Client: How does an antibody grip a largely helical patch where histidines and acidic side chains lie among alanines and isoleucines? It has to cover nonpolar surface while leaving the polar groups with partners.

The target is an inhibitor I9 domain-containing protein from leotiomyceta: MPSYIVTCKQGATDEQVNSAKEHAKSQGGTITHEYNLIKGFAVKFDDDAIIALEAHEHVESVEADGEMRIQ

The starting antibody Fv is: VH: EVQLVQSGAEVKKPGESLKISCKGSGYSFTKVLIGWVRQMPGKGLEWMGIILPSKSRTRYSPSFQGQVTISADKSITTAYLQWSSLKASDTAMYYCARNVYNSDGLTTDLWGQGTLVTVSS VL: DIVMTQTPLSSPVTLGQPASISCRSSQSVELYNDIHALSWLQQRPGQPPRLLIYEGSNRFSGVPDRFSGSGAGTDFTLKISRVEAEDVGVYYCMQTFGKVYTFGGGTKVEIK

Computed backbone of the complex, before any changes:
């Protein structure tokens, strides 16, 4: 299952970050890391499920973690 | 005014190709998903697939995977549905629909007027 | 795929009387904290569908308050408190919880 780095918008509140995280989990994602200073988290799930997070109002970016190429 | 405007009705023969369009206006195209829905004559609604135009990322219903192509041109805020070879069974009304993310969920909040496609010999 | 089962298939109603439409999903469509990925749509004769209710119970902008949605988990209800002539049409529930979105089979509301 691919990994993604989800970055929320600069002004996102903790509640808005939690909303994105809970939505990722409901779509079958597994949260692997939570960032405190940079509003965001790392998640593993299917490429075809990521579309919902990419459209999320409070999400700034979703970037594939190049796990296979980096490791 | 926020709206989705679809291309006009089509009358085609089996084996012909077709590309129909759905143009959005009055709102930002960057965070919206455009879905396509089929309604065969006298039948209910069937979800065909969805596209995020900003990333050209698509997801198809398994029933429609390989049967149609969904694409978009974000520069003119337009999504497309196309067939390489139409069948008589493709005769239906086709709707595009906007899906937007409220803070907690994805909602289909705006529908195009529909494009009637008639495929007959 | 999440199967959405609507009942009844047809609901003939006297003008001014209530109508109630049920939608049952084959699995929970709850995202979290009572937020449900469940919408109700209305399709008047010859028209495209339009949104009535989103997230299970929230009335969409411009929808009359005679329309209300309720339910949780797998069981949802759309109610029309006093049916008007303009309410004739087919009503669909729709889930956007899963990767594949699905609709109920539809309920035809008509004046008897």
């Amino acid at each position: 299952m691919p990994s993604y780095i989800v970055t929320c918008k600069q002004g996102a509140t903790d509640e808005q970050v939690n909303s994105a995280k809970e939505h990722a989990k409901s779509q079958g994602g597994t949260i692997t890391h939570e960032y405190n200073l940079i509003k965001g988290f790392a998640v593993k799930f299917d490429d075809d499920a990521i579309i919902a997070l990419e459209a999320h109002e409070h999400v700034e970016s979703v970037e594939a973690d190049g796990e296979m190429r980096i490791q | 005014e926020v709206q989705l405007v679809q291309s006009g009705a089509e009358v085609k023969k089996p084996g012909e190709s077709l590309k129909i369009s759905c143009k959005g206006s009055g709102y930002s195209f960057t965070k919206v998903l455009i879905g396509w829905v089929r309604q065969m004559p006298g039948k209910g609604l069937e979800w065909m697939g969805i596209i995020l135009p900003s990333k050209s990322r698509t997801r198809y219903s398994p029933s429609f995977q390989g049967q149609v192509t969904i694409s978009a041109d974000k520069s003119i805020t337009t999504a497309y549905l196309q067939w390489s070879s139409l069948k008589a069974s493709d005769t239906a009304m086709y709707y595009c629909a906007r899906n937007v993310y409220n803070s907690d969920g994805l909602t289909t909040d705006l529908w195009g007027q529909g494009t009637l496609v008639t495929v007959s010999s | 795929d999440i199967v959405m089962t609507q009942t009844p298939l047809s609901s003939p109603v006297t003008l001014g009387q209530p109508a109630s439409i049920s939608c049952r999903s084959s699995q929970s469509v709850e995202l979290y904290n009572d937020i449900h990925a469940l919408s109700w749509l209305q399709q008047r004769p010859g028209q495209p569908p339009r949104l009535l209710i989103y997230e299970g119970s929230n009335r969409f902008s411009g929808v009359p308050d005679r329309f209300s949605g309720s339910g949780a988990g797998t069981d949802f209800t759309l109610k029309i408190s006093r049916v008007e002539a303009e309410d004739v049409g087919v009503y669909y529930c729709m889930q956007t919880f899963g990767k594949v979105y699905t609709f109920g089979g539809g309920t035809k509301v008509e004046i008897k």

Consultant: The structures and the direction of every binding change are computed, with no measurement to confirm them. Numbering runs sequentially along each chain, and I call antibody residues heavy or light.

Client: I'm deciding whether to order heavy R57F with heavy D104L. Does it bind better or worse than the start?

Consultant: Worse; predicted binding drops. Hydrophobic side chains replace charges in CDR-H2 and CDR-H3, but neither design can be placed reliably on the target, so contacts offer no explanation.

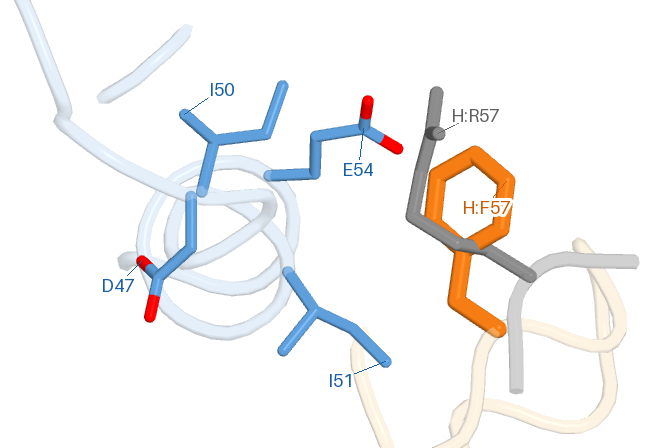
Heavy R57F near target Ile50, Ile51 and Glu54, with the old side chain gray, the new one orange and target residues blue. Dashes in these pictures mark polar contacts in a single prediction; the description keeps to bonds found in a majority of the models.

Client: Is the effect of heavy K31M on affinity positive, negative, or null?

Consultant: Negative, as predicted against the start, which remains the current lead. This CDR-H1 substitution removes a positive charge that may suit an acidic surface, though both poses are uncertain.

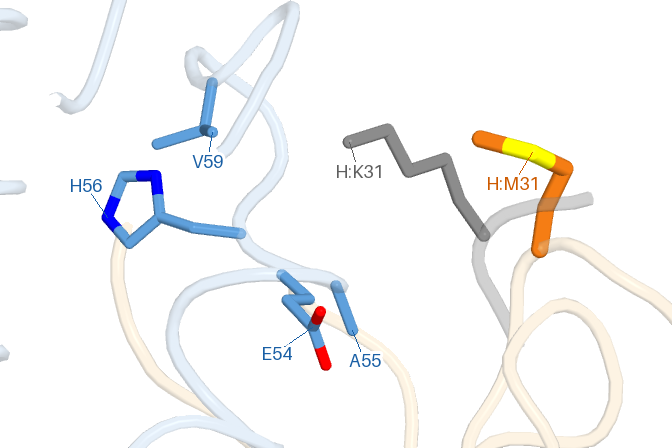
Heavy K31M with target Glu54, Ala55, His56 and Val59.

Client: Would you expect heavy S103D with light K99N to loosen the hold?

Consultant: No, I expect it to tighten, and this becomes the current lead. A credible pose emerges: heavy Asp103 in CDR-H3 hydrogen-bonds to target Ser19 and His58, while light Asn99 in CDR-L3 rests against target Ala49. Either substitution, or both, could be responsible.

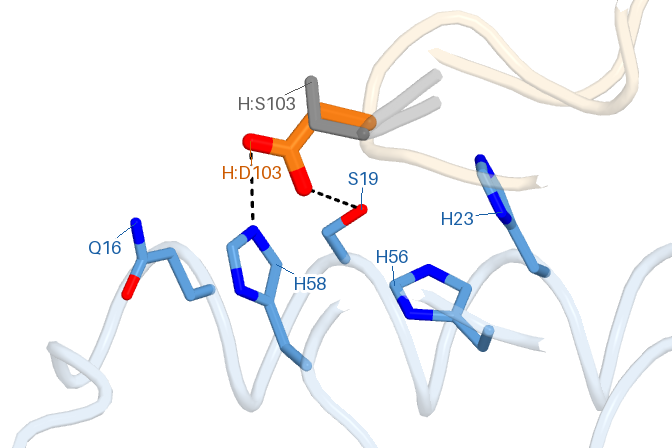
Heavy S103D with target Ser19, His23 and His58.

Client: Does heavy Y101F with light F97Y bind better or worse than the current lead?

Consultant: Worse; modelled binding drops. In the lead, heavy Tyr101 in CDR-H3 hydrogen-bonds to target His23 and lies against it, Ala52, Ala55 and His56. Light Phe97 in CDR-L3 bonds through its backbone to target Gln27. With one hydroxyl removed and another added, the pose becomes uncertain, and I can't apportion blame.

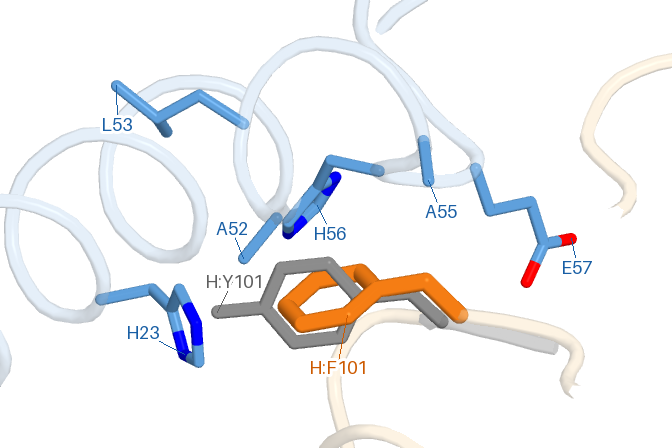
Heavy Y101F with target His23, Ala52, Ala55 and His56.

Client: What effect does heavy K31F with light L31V have on affinity?

Consultant: A strongly negative one, by prediction. Heavy Lys31 donates hydrogen bonds to the target backbone at Glu54, His56 and Val59, which a phenyl ring cannot do. Light Leu31 in CDR-L1 touches target His23, and valine has less reach. Either loss could matter, and the variant has no dependable pose.

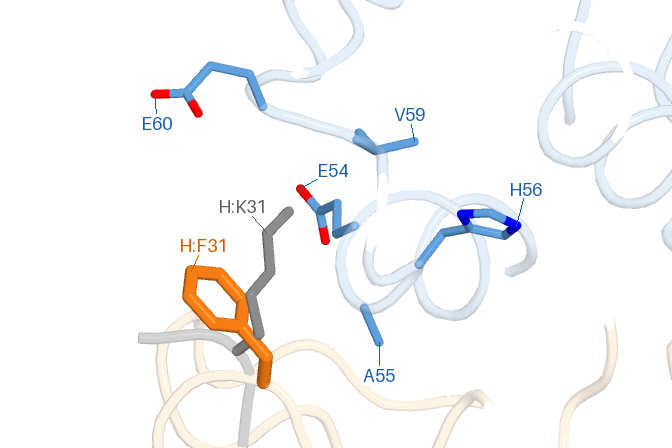
Heavy K31F with target Glu54, His56 and Val59.

Client: Would light Y32A loosen the hold?

Consultant: Yes, the predicted hold loosens greatly. Light Tyr32 in CDR-L1 hydrogen-bonds to target Ser19 and covers the helix at Ser19, Glu22 and His23. With alanine the pose is unresolved, suggesting that this lead needs more there than a methyl group supplies.

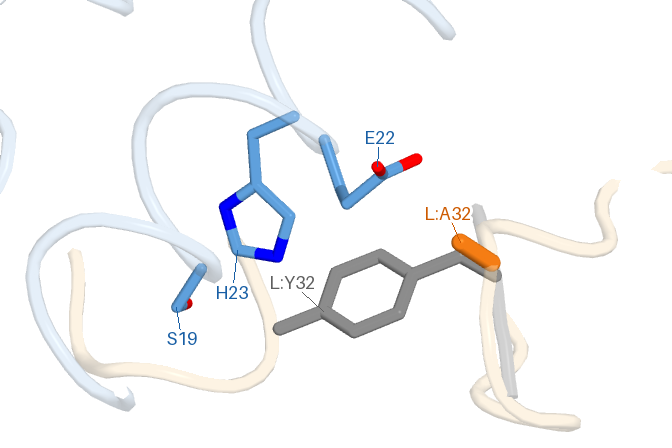
Light Y32A laid onto the earlier design's pose, with target Ser19, Glu22 and His23.

Client: If I order heavy K55I, should it bind better or worse?

Consultant: Worse; computed binding drops. Heavy Lys55 in CDR-H2 only grazes target Glu54, and the variant has no clear placement, so contacts explain little. Losing a positive charge near an acid may contribute.

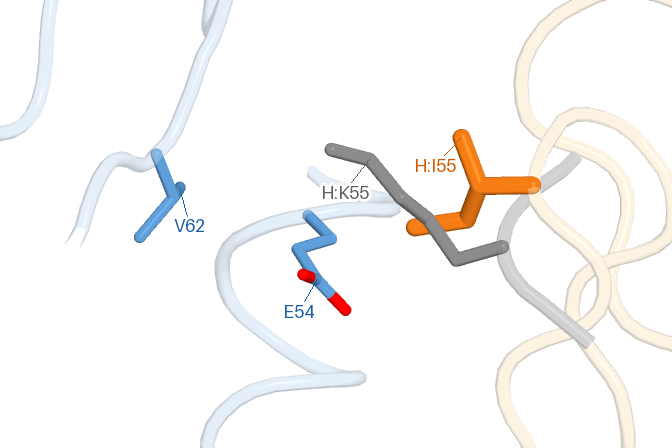
Heavy K55I with target Glu54 and Val62.

Client: Is heavy Y101F with heavy D103S positive, negative, or null for affinity?

Consultant: Strongly negative in the prediction. The pair removes the hydroxyl that bonds to target His23 and the carboxylate that bonds to target Ser19 and His58. No trustworthy pose remains, and the two effects can't be separated.

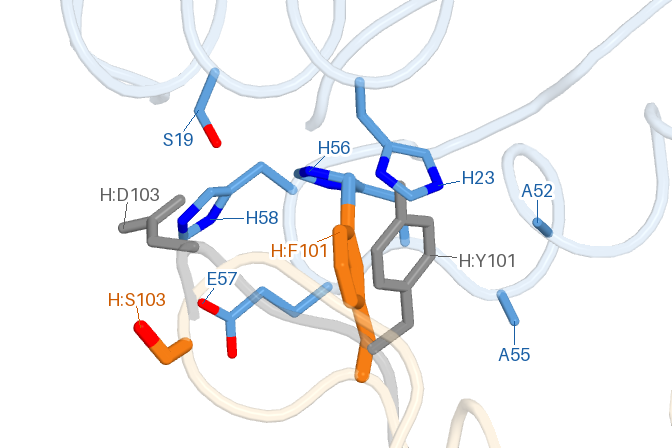
Heavy Y101F and D103S with target Ser19, His23 and His58.

Client: Would you expect heavy L52F with heavy D103Q to loosen the grip?

Consultant: Yes, I expect it to loosen sharply, with no settled pose. Heavy Leu52 in CDR-H2 fits against target Ile51 and Glu54, where a ring may be too bulky. Glutamine is neutral and longer than heavy Asp103, so it may miss target Ser19 and His58.

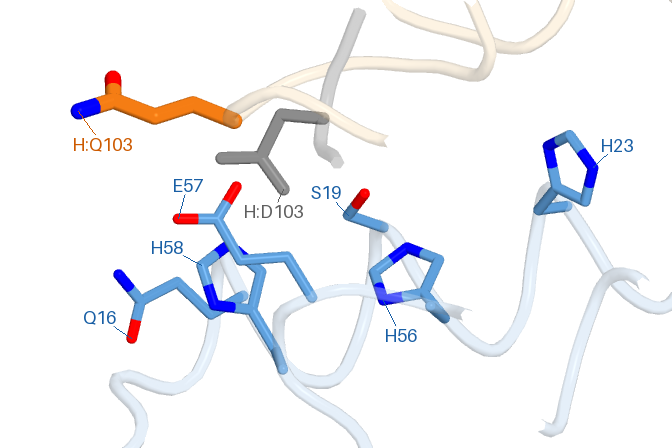
Heavy D103Q with target Ser19, Glu57 and His58.

Client: Does light Y32N with light N99Y bind better or worse?

Consultant: Far better; predicted binding improves greatly, and both carry forward into the current lead. Where light Asn99 touched target Ala49, Tyr99 hydrogen-bonds to target His23 and nestles among His23, Gln27, Ile51, Ala52 and Ala55, bridging two helical stretches. Light Asn32 gives up the old tyrosine's contacts and makes no consistent ones. That points toward light Tyr99, although this step doesn't isolate it.

Elsewhere, heavy Lys55 now meets target Glu54 and bonds to the Glu60 backbone, while heavy Tyr101 loses touch with target Ala52 and Ala55.

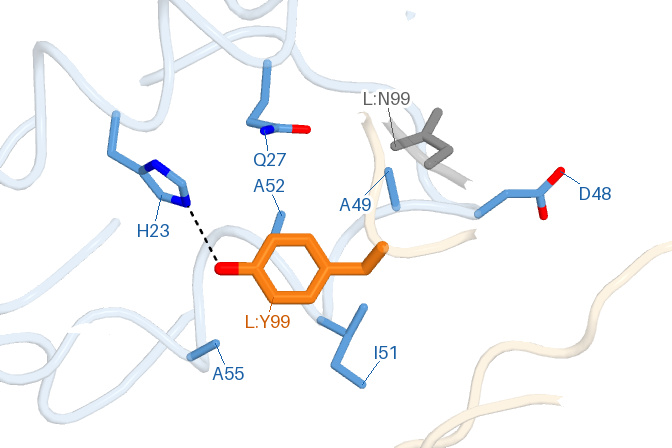
Light N99Y with target His23, Gln27, Ile51, Ala52 and Ala55.

Client: Is the effect of heavy R57L with light Y99L positive, negative, or null?

Consultant: Very negative for predicted affinity. Heavy Leu57 still touches target Ile51 and Glu54 but lacks arginine's salt bridge to Glu54, although heavy Lys55 gains one. Light Leu99 reaches only target Ile51 and Ala52. Target His23 loses its hydrogen bonds to both light position 99 and heavy Tyr101.

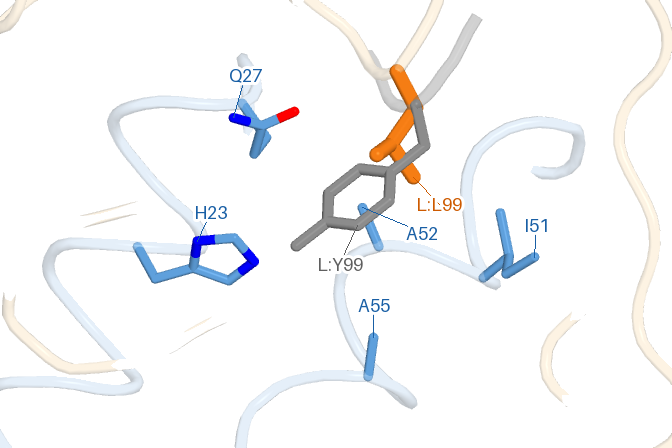
Light Y99L with target His23, Gln27, Ile51 and Ala52.

Client: Would heavy Y101F alone loosen the hold?

Consultant: No, the modelled hold tightens, making this the current lead. Heavy Phe101 loses the hydrogen bond to target His23, stays against His23 and His56, and adds Ala55. Light Asn32 also gains a bond to the target Glu22 backbone.

Perhaps the hydroxyl is dispensable once light Tyr99 bonds to target His23. The earlier steps containing heavy Y101F lacked that tyrosine and each carried a second substitution.

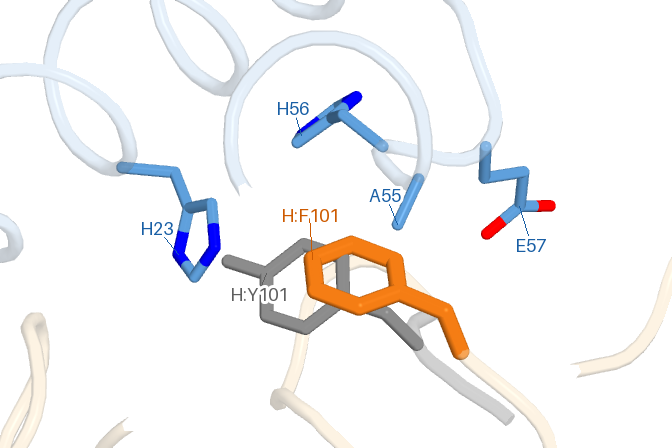
Heavy Y101F with target His23, Ala55 and His56.

Client: Does heavy R57T with light G98Y bind better or worse?

Consultant: Worse; expected binding drops. Heavy Thr57 trades the salt bridge with target Glu54 for a hydrogen bond and no longer reaches Ile50. Light Tyr98 in CDR-L3 leans on target Gln27, which glycine only brushed, but bonds from heavy Lys55 and light Asn32 to the target backbone disappear. The losses apparently outweigh the added contact.

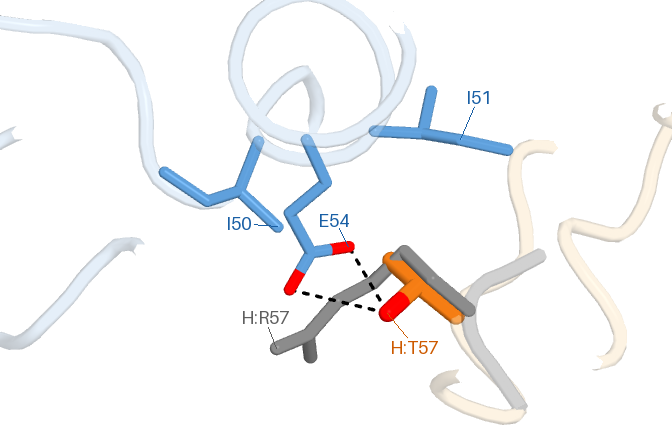
Heavy R57T with target Ile50, Ile51 and Glu54.

Client: What is the effect of light Y99M on affinity?

Consultant: Strongly negative, as computed. Methionine keeps contact with target Ile51 and Ala52 but loses His23, Gln27 and Ala55, along with the hydrogen bond. This step isolates the tyrosine and suggests that a flexible hydrophobic chain cannot replace its ring and hydroxyl.

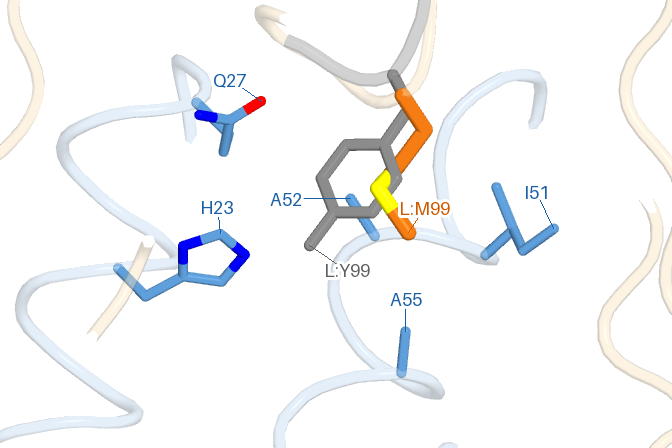
Light Y99M with target His23, Gln27, Ile51, Ala52 and Ala55.

Client: Would you expect heavy K55F with light Y99A to loosen the hold?

Consultant: Yes, it is predicted to loosen greatly. Phenylalanine cannot reproduce heavy Lys55's bond to the target Glu60 backbone, and alanine is presumably too short to span the helices. The variant's placement is unreliable, so I infer this from the lead's contacts.

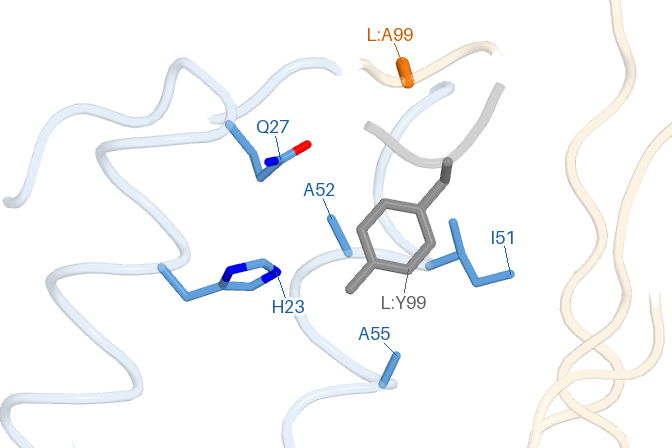
Light Y99A laid onto the earlier design's pose, with target His23, Gln27 and Ile51.

Client: Which design ranks best overall?

Consultant: The one carrying heavy Y101F and S103D with light Y32N and K99Y. It is predicted to bind far better than the start, with a confidently modelled interface.

Its sequence is: VH: EVQLVQSGAEVKKPGESLKISCKGSGYSFTKVLIGWVRQMPGKGLEWMGIILPSKSRTRYSPSFQGQVTISADKSITTAYLQWSSLKASDTAMYYCARNVFNDDGLTTDLWGQGTLVTVSS VL: DIVMTQTPLSSPVTLGQPASISCRSSQSVELNNDIHALSWLQQRPGQPPRLLIYEGSNRFSGVPDRFSGSGAGTDFTLKISRVEAEDVGVYYCMQTFGYVYTFGGGTKVEIK

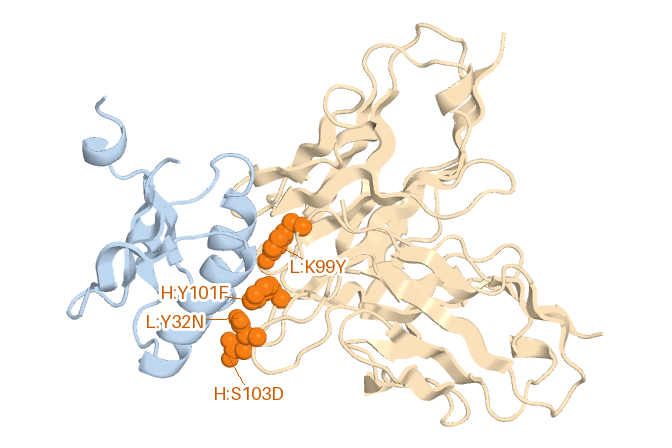
The whole final complex, with the target pale blue, the binder pale orange and side chains that differ from the start as orange spheres.

Client: So what does this target want from a binder?

Consultant: The predictions favor an aromatic center with polar edges. The clearest preference is tyrosine at light 99, bonding to target His23 and spanning Gln27, Ile51, Ala52 and Ala55. With that in place, phenylalanine suits heavy 101. Heavy Leu33 and Leu52 add nonpolar cover over target Ile51.

At the edges, they favor lysines at heavy 31 and 55 and, on evidence from paired substitutions, arginine at heavy 57 opposite target Glu54. Heavy Arg59 and light Asn32 bond to the target backbone at Asp48 and Glu22, respectively. Heavy Asp103 is less certain: it changes only in pairs, and it ends up near the like charge of target Glu57.

The predictions argue against aliphatic replacements for light Tyr99, hydrophobic replacements for the basic residues at heavy 31, 55 and 57, and alanine at light 32, at least when light Tyr99 is absent.